Client: How does an antibody grip a patch made largely of loops, where oily side chains lie among charged groups and exposed backbone? My target is an ABC transporter permease from Flavobacteriales, and my binder is an antibody Fv.

The target sequence: MLINKENITSIIPQRAPFVMIDHLLAADETGFRTEFKIASDNLFLENTVLSESALIENIAQTCAAGFGYLNSLEEGGEPKLGFIGAVTQVQVEQAAKENDLIETSVQVLSTFDTIHLVEGTARSNGKVLLTCQMKIVLA

The starting design: VH: QVQLVQSGAEVKKPGASVKVSCKASGYTFTYYAMHWVRQAPGQGLEWMGYIYEIYSYLKYNEKFKGKATMTSDTSASTAYMELSSLRSDDTAVYYCARSAYGQLLIAYWGQGTTVTVSS VL: DIVMTQSPSTLSASVGDRVTITCKASQSISGYLAWYQQKPGKAPKLLISDATNLESGVPSRFSGSGSGTEFTLTISSLQPDDFATYFCQQAEKLPVTFGQGTKLEIK

Co-folded model of the target and the binder:
């Protein structure tokens, strides 16, 4: 456990109710891992089912947390705004529901200046929910 | 840099409708929530709802469902709020307002649009 | 809905006074509170975010404190430009709610 739920907002710019990650489990220059429990009051639930765009946001916030954590290890490093520049190769396997524990892994594929190409996978109970590639723009 | 410029004041009769526009500039329109907030004369602020385009979310305060319709034109970076079946107690200043990134905190306000409903 | 209650509703004060305005939430909002200043005929202006963070360009005589359910806005030495209405906002949950306002008037 690198960053717990109580401190996750120290490394990402999002705040309640838009926070889509609870714990940062691992982060290095090659990838990040997070987990997130879908609470009953989650903004992105509709009839107990989490929207697919919420899983994409979970992957994006995993990137923000991972890059934010690594940047915080540097002297004078501060959190940066992370924007979704593009989402590609979205493959949806199954929906996430209220009370699911989402385990997300991100692999950093390449970096050019402030733009990072990543591949993200969201899982619950070992089953893939969604995979995609994403361009993350750090401001 | 961030600017929210609203359409001009409107005087309407009961039963009419009005559509207020809010032109945004200085930021990427879809990345931030756009709120609408009402202020009746001499009164406090009431949140009417928001559009958050990147998440495809449109949320209304229950009080304003059926009265207000919020839409946007992302290609023009413009938000709209329409009030239907106007009554005298709809007389107020209506603000568009942009949140801070990823938050409900309102960071920037439009100049406001006065809607006066009188017979 | 989270009810935000401000006190006092009206405050009369003189230039140079230290004034405090209180905002109470009906349930914990942690530190997700903002303070706004509004002058007649103008839009609200953000003064303080996250209960304590002074926004850029806001004079240092303004400060915020509190967490959980009780919050204060303090003006350490009141200036003529500070006579206005002040609102708090909770930014934790939908629907967004505001305090009813505190009108700060010249004595």
């Amino acid at each position: 456990m690198l960053i717990n739920k109580e401190n996750i907002t120290s490394i990402i710019p999002q705040r309640a109710p838009f926070v889509m990650i609870d714990h940062l489990l691992a982060a290095d220059e090659t990838g990040f891992r997070t987990e997130f429990k879908i609470a009953s009051d989650n903004l992105f639930l509709e009839n107990t089912v989490l929207s697919e765009s919420a899983l994409i946001e979970n992957i994006a916030q995993t990137c923000a947390a991972g890059f934010g954590y690594l940047n915080s290890l540097e002297e004078g490093g501060e959190p940066k705004l992370g924007f979704i520049g593009a989402v590609t190769q979205v493959q949806v396997e199954q929906a996430a529901k209220e009370n699911d524990l989402i385990e997300t892994s991100v692999q950093v594929l390449s970096t050019f200046d402030t733009i990072h190409l990543v591949e993200g996978t969201a899982r619950s109970n070992g089953k893939v929910l969604l995979t995609c590639q994403m361009k993350i723009v750090l401001a | 840099q961030v600017q929210l410029v609203q359409s001009g004041a409107e005087v309407k009769k009961p039963g009419a409708s009005v559509k207020v526009s809010c032109k945004a500039s200085g930021y990427t329109f879809t990345y931030y929530a756009m709120h609408w907030v009402r202020q009746a004369p001499g009164q406090g602020l009431e949140w009417m709802g928001y559009i958050y385009e990147i998440y495809s979310y449109l949320k209304y305060n229950e009080k304003f469902k059926g009265k207000a319709t919020m839409t946007s034109d992302t290609s023009a970076s413009t938000a709209y709020m329409e009030l239907s079946s106007l009554r005298s107690d709809d007389t107020a200043v209506y603000y568009c307002a942009r949140s801070a990134y990823g938050q409900l905190l309102i960071a920037y306000w439009g100049q406001g649009t006065t809607v006066t409903v009188s017979s | 809905d989270i009810v935000m209650t401000q006190s006092p509703s009206t405050l009369s004060a003189s230039v140079g006074d230290r004034v405090t305005i209180t905002c109470k939430a009906s349930q914990s909002i942690s530190g997700y509170l903002a303070w706004y200043q509004q002058k007649p005929g103008k839009a609200p202006k953000l003064l303080i975010s996250d209960a304590t963070n002074l926004e850029s360009g806001v004079p240092s005589r303004f400060s915020g404190s509190g967490s959980g359910t009780e919050f204060t806005l303090t003006i350490s030495s009141l200036q003529p430009d500070d006579f206005a209405t002040y609102f708090c906002q909770q930014a934790e949950k939908l629907p967004v709610t505001f305090g009813q306002g505190t009108k700060l008037e010249i004595k």

Consultant: It has to cover the nonpolar surface without stranding polar groups away from water or a partner. Here that means target side chains such as F18, L43, F44 and F83, interspersed with R15, D41 and E57. Every structure and outcome we discuss comes from computational prediction, and none from an experiment. Numbering runs sequentially along each chain, without an antibody scheme, and each step is compared with the incumbent, the best design so far.

Client: What does VH Y57→L do, in CDR-H2?

Consultant: It ranks higher and becomes the incumbent. The tyrosine rests against target F44 and hydrogen-bonds to its backbone. Leucine gives up that bond and settles against target L43, which suggests that a compact nonpolar side chain suits this oily loop well enough to cover the loss.

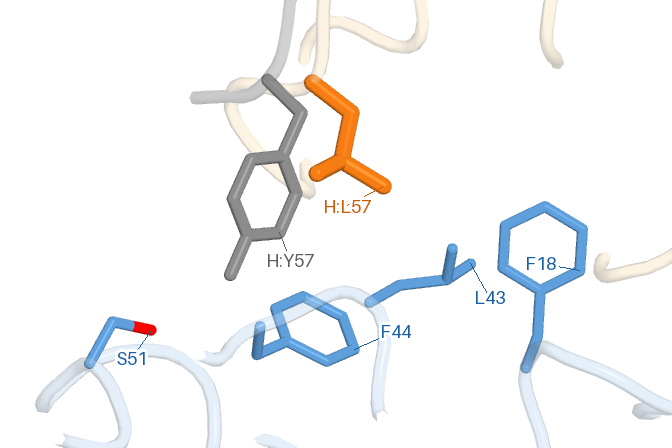
VH Y57→L beside target F18, L43, F44 and S51, with the old side chain gray, the new one orange and target residues blue. Each close-up shows one of several predicted models, with close polar atoms joined by dashes; only those that persist from model to model count as bonds in the text.

Client: And VL S30→D/E92→L, in CDR-L1 and CDR-L3?

Consultant: Computed binding goes up, and both mutations are carried forward. VL position 30 has no lasting target contact either way, while VL position 92 only grazes target A16 and P17, before and after. Nearby, VL Y32 gains a hydrogen bond to the backbone of target A16. Removing a charge beside nonpolar residues may help, but the mutations arrive together, so neither can take the credit.

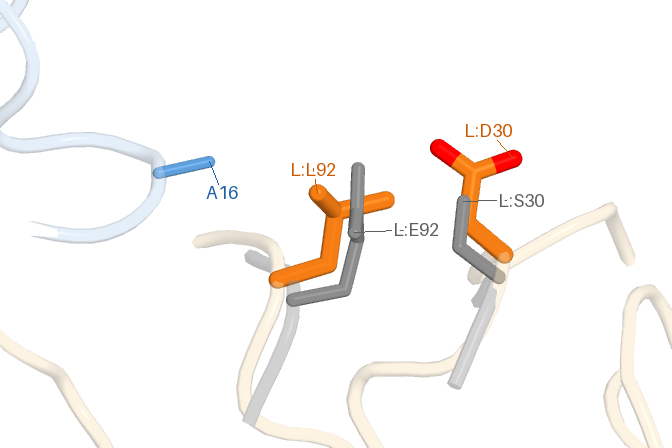
VL S30→D/E92→L, shown with target A16.

Client: What happens with VH G102→A, in CDR-H3?

Consultant: It ranks far lower, so glycine stays. The glycine makes a backbone-to-backbone hydrogen bond with target R15, whereas the variant has no reliable predicted placement. I infer that this close approach leaves little room for a methyl group, or needs a backbone shape that glycine adopts most easily.

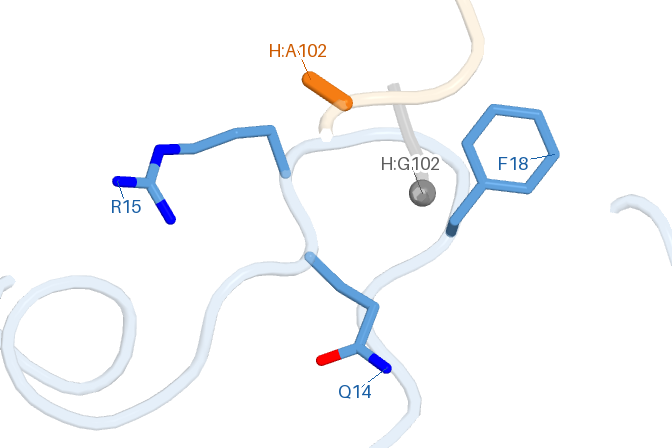
VH G102→A laid onto the earlier design's pose, with target Q14, R15 and F18.

Client: How about VH Y55→N/G102→R?

Consultant: The pair is predicted to bind much more weakly and is dropped. In the incumbent, VH Y55 of CDR-H2 lies against target F18, F44 and E57 and hydrogen-bonds to that glutamate. The variant's pose is too uncertain to read. Losing the glycine could be enough, given the alanine result, but this step cannot separate the mutations.

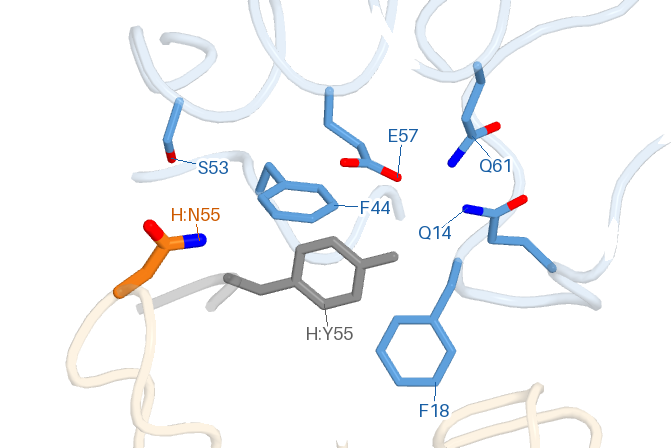
VH Y55→N laid onto the earlier design's pose, among target Q14, F18, F44, S53, E57 and Q61.

Client: And VH Y55→V by itself?

Consultant: Computed binding falls steeply, and the incumbent stands. Again no trustworthy pose emerges. Valine is short and branches right beside the backbone, so it plausibly cannot reach the surface of target F18 and F44 that tyrosine covers.

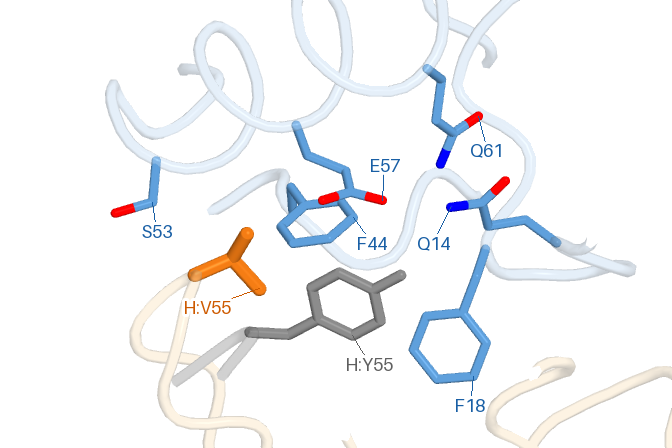
VH Y55→V, with target Q14, F18, F44, S53, E57 and Q61.

Client: What about VH Y50→M, also in CDR-H2?

Consultant: This step ranks higher, and methionine joins the incumbent. Both side chains touch target F18, but with methionine present, VH K59 gains a hydrogen bond to the backbone of target L43. A slimmer, flexible side chain may keep the nonpolar contact while letting its neighbors settle closer.

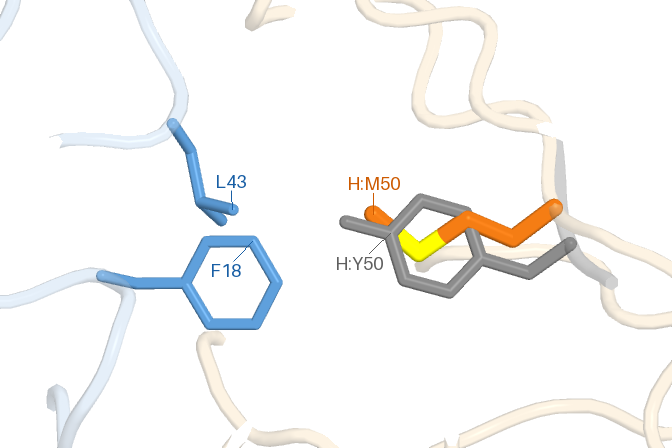
VH Y50→M near target F18 and L43.

Client: How does VL L94→E fare, in CDR-L3?

Consultant: It ranks far below the incumbent, so leucine remains. Either residue sits against target L43, so the contacts alone don't explain the drop. The likely cost is chemical: a carboxylate pressed against a hydrocarbon loses water and gets no polar partner in return.

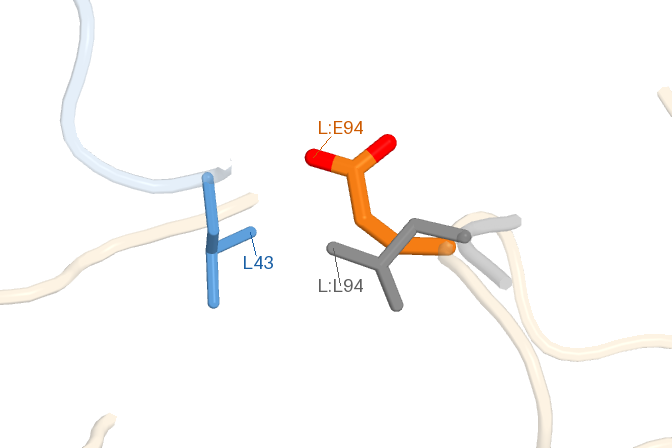
VL L94→E next to target L43.

Client: And VH Y31→W, in CDR-H1?

Consultant: Computed binding is about the same, and tyrosine is retained. Both rings lie against target F83, but tryptophan lacks the hydrogen bond to the backbone of target I84. Perhaps its broader face makes up the difference, or perhaps that bond contributes little.

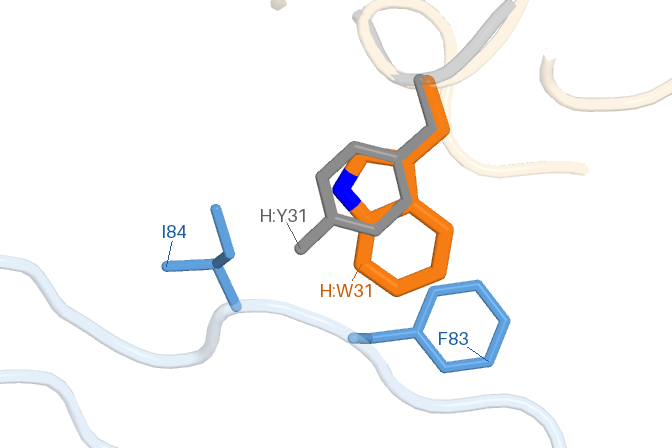
VH Y31→W with target F83 and I84.

Client: What does VL K93→Q do, in CDR-L3?

Consultant: The ranking hardly moves, so the incumbent keeps lysine. It only brushes target D41, and glutamine makes no persistent contact. Opposite charges that meet so loosely seem to add little.

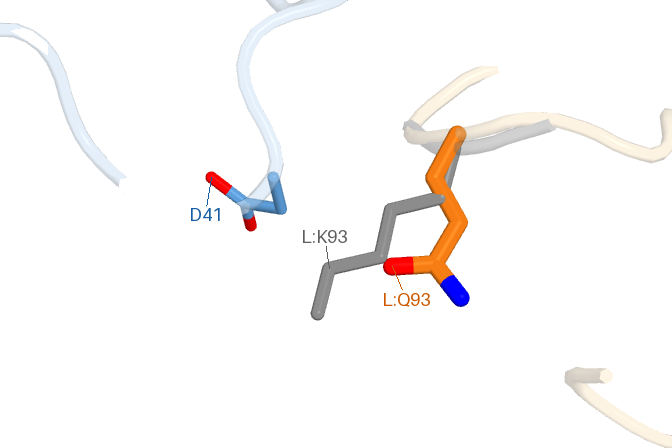
VL K93→Q and target D41.

Client: What about VH L104→W, in CDR-H3?

Consultant: It is predicted to bind far more weakly and is set aside. Leucine fits against target P17 and F18. Tryptophan keeps these and reaches target L43 as well, but VH M50 loses target F18, and both VH K59 and VL L94 lose target L43. The large ring appears to wedge its neighbors off the surface.

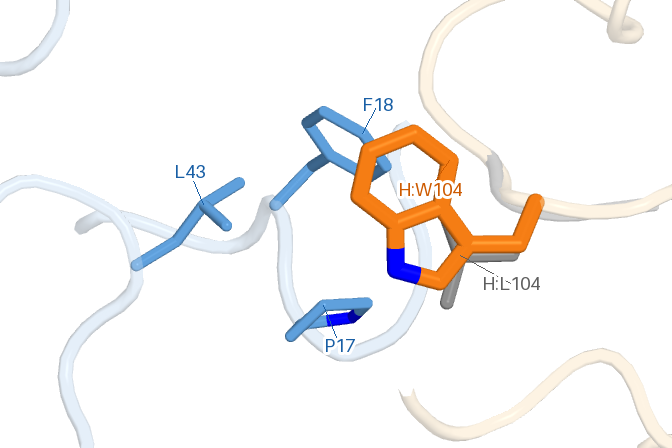
VH L104→W among target P17, F18 and L43.

Client: And VH L104→Y?

Consultant: Computed binding drops sharply here too, leaving leucine in place. Tyrosine still meets target P17 and F18, yet the same contacts from VH M50, VH K59 and VL L94 disappear. When different aromatic rings cause the same losses, limited space is a reasonable inference.

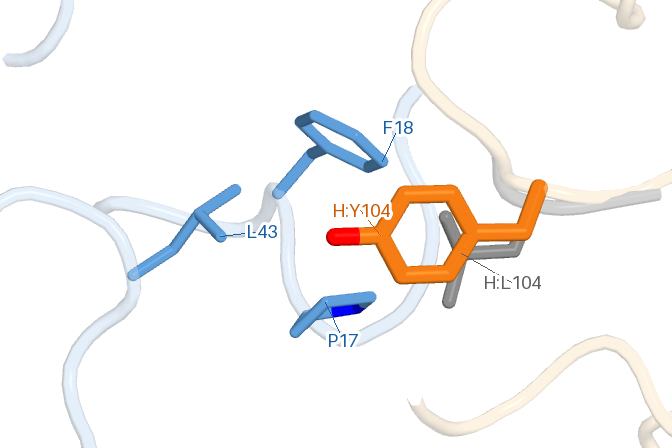
VH L104→Y among target P17, F18 and L43.

Client: Next door, what happens with VH Q103→F?

Consultant: It ranks lower and is not kept. Glutamine and phenylalanine both lie along target R15, but in the variant VL Y32 loses its hydrogen bond to the backbone of target A16. The rigid ring may disturb how this target loop sits between VH and VL.

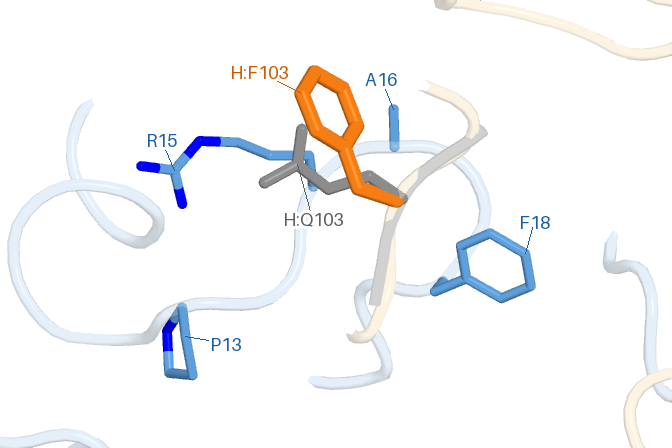
VH Q103→F with target P13, R15, A16 and F18.

Client: How about VH Y101→N, in the same loop?

Consultant: Computed binding goes down, so tyrosine stays. Its ring spans target P13 and F83, and it hydrogen-bonds to the backbone of target G82. Asparagine merely skims target P13. Although it can form hydrogen bonds, it is probably too short to bridge this gap.

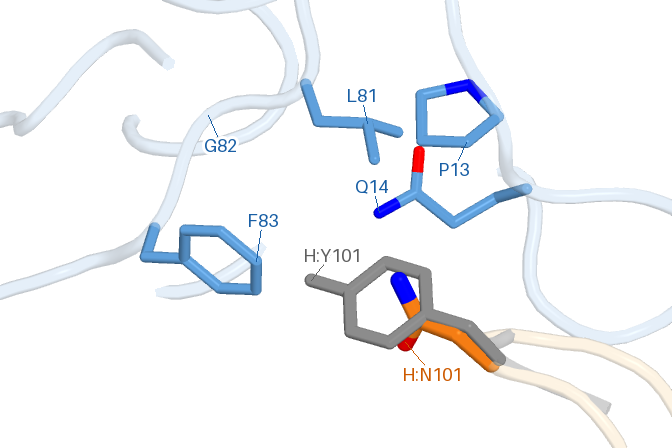
VH Y101→N with target P13, Q14, L81, G82 and F83.

Client: What does VH Y55→L give?

Consultant: It is predicted to bind more tightly and becomes the incumbent. Leucine keeps the contacts with target F18, F44 and E57, along with a backbone hydrogen bond to target S53 that the tyrosine design also has by now. The hydrogen bond to target E57 goes, while VH Y101 gains contact with target Q14. The hydroxyl thus looks dispensable. Leucine extends one carbon farther than valine, so nonpolar reach may be what counts.

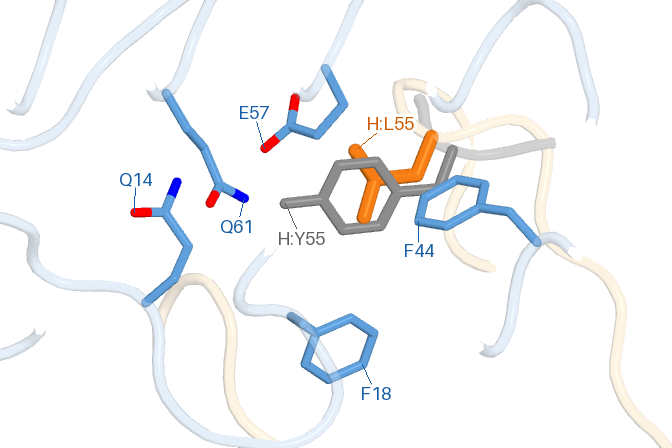
VH Y55→L among target Q14, F18, F44, E57 and Q61.

Client: And from there, VH L55→F?

Consultant: That ranks lower, and leucine holds its place. Phenylalanine touches the same target F18, F44 and E57, but the backbone bond to target S53 is lost. Tyrosine can keep that bond, so ring size alone is an incomplete explanation. Possibly a ring sits differently without a hydroxyl tethering it to target E57.

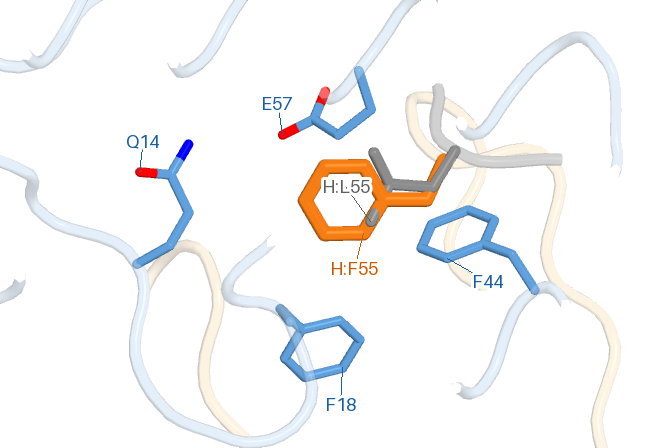
VH L55→F among target Q14, F18, F44 and E57.

Client: What about VL K93→H?

Consultant: It ranks about level with the incumbent, which is unchanged. The faint touch on target D41 disappears, and histidine finds no stable replacement. As with glutamine, this suggests a position peripheral to the interface.

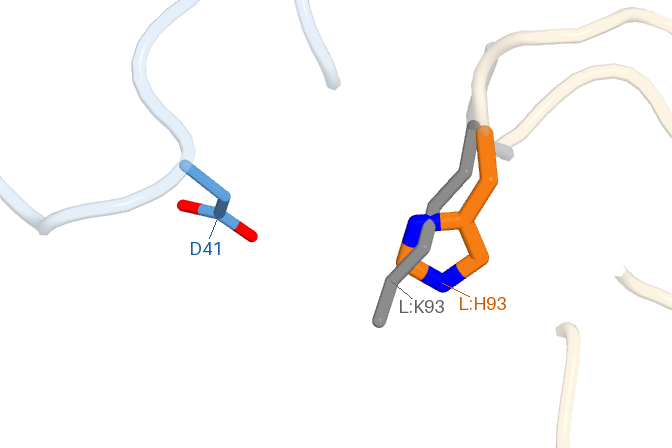
VL K93→H and target D41.

Client: Which design comes out best overall?

Consultant: The one carrying VH Y50→M/Y55→L/Y57→L and VL S30→D/E92→L. It ranks far higher than the start, and its interface is predicted with confidence.

Its sequence: VH: QVQLVQSGAEVKKPGASVKVSCKASGYTFTYYAMHWVRQAPGQGLEWMGMIYEILSLLKYNEKFKGKATMTSDTSASTAYMELSSLRSDDTAVYYCARSAYGQLLIAYWGQGTTVTVSS VL: DIVMTQSPSTLSASVGDRVTITCKASQSIDGYLAWYQQKPGKAPKLLISDATNLESGVPSRFSGSGSGTEFTLTISSLQPDDFATYFCQQALKLPVTFGQGTKLEIK

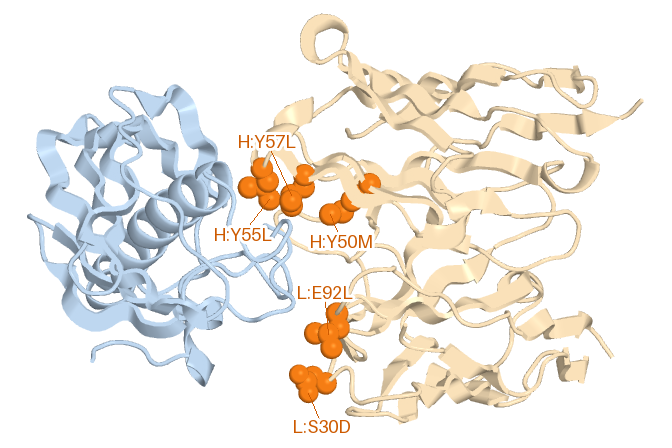
The whole final complex, with the target pale blue, the binder pale orange and side chains that differ from the start as orange spheres.

Client: So what does this target want from a binder?

Consultant: The predictions favor medium-sized nonpolar side chains over target P17, F18, L43 and F44: methionine at VH 50, and leucine at VH 55, VH 57, VH 104 and VL 94. VH Y52 also touches target F18, though no step tests it.

Around that patch, they favor residues that engage the target's backbone. VH G102 bonds to target R15, with VH Q103 lying alongside, while VH Y101 reaches target G82 and the untested VL Y32 bonds to target A16. At VH 31, tyrosine or tryptophan serves against target F83, and VL 93 accepts lysine, glutamine or histidine about equally.

They disfavor replacing the glycine at VH 102, putting aromatic bulk at VH 103 or VH 104, and placing a negative charge at VL 94. Valine at VH 55 and asparagine at VH 101 appear too short, and phenylalanine at VH 55 trails leucine. In these models, a side chain does best when it fills its own space and leaves its neighbors' contacts intact.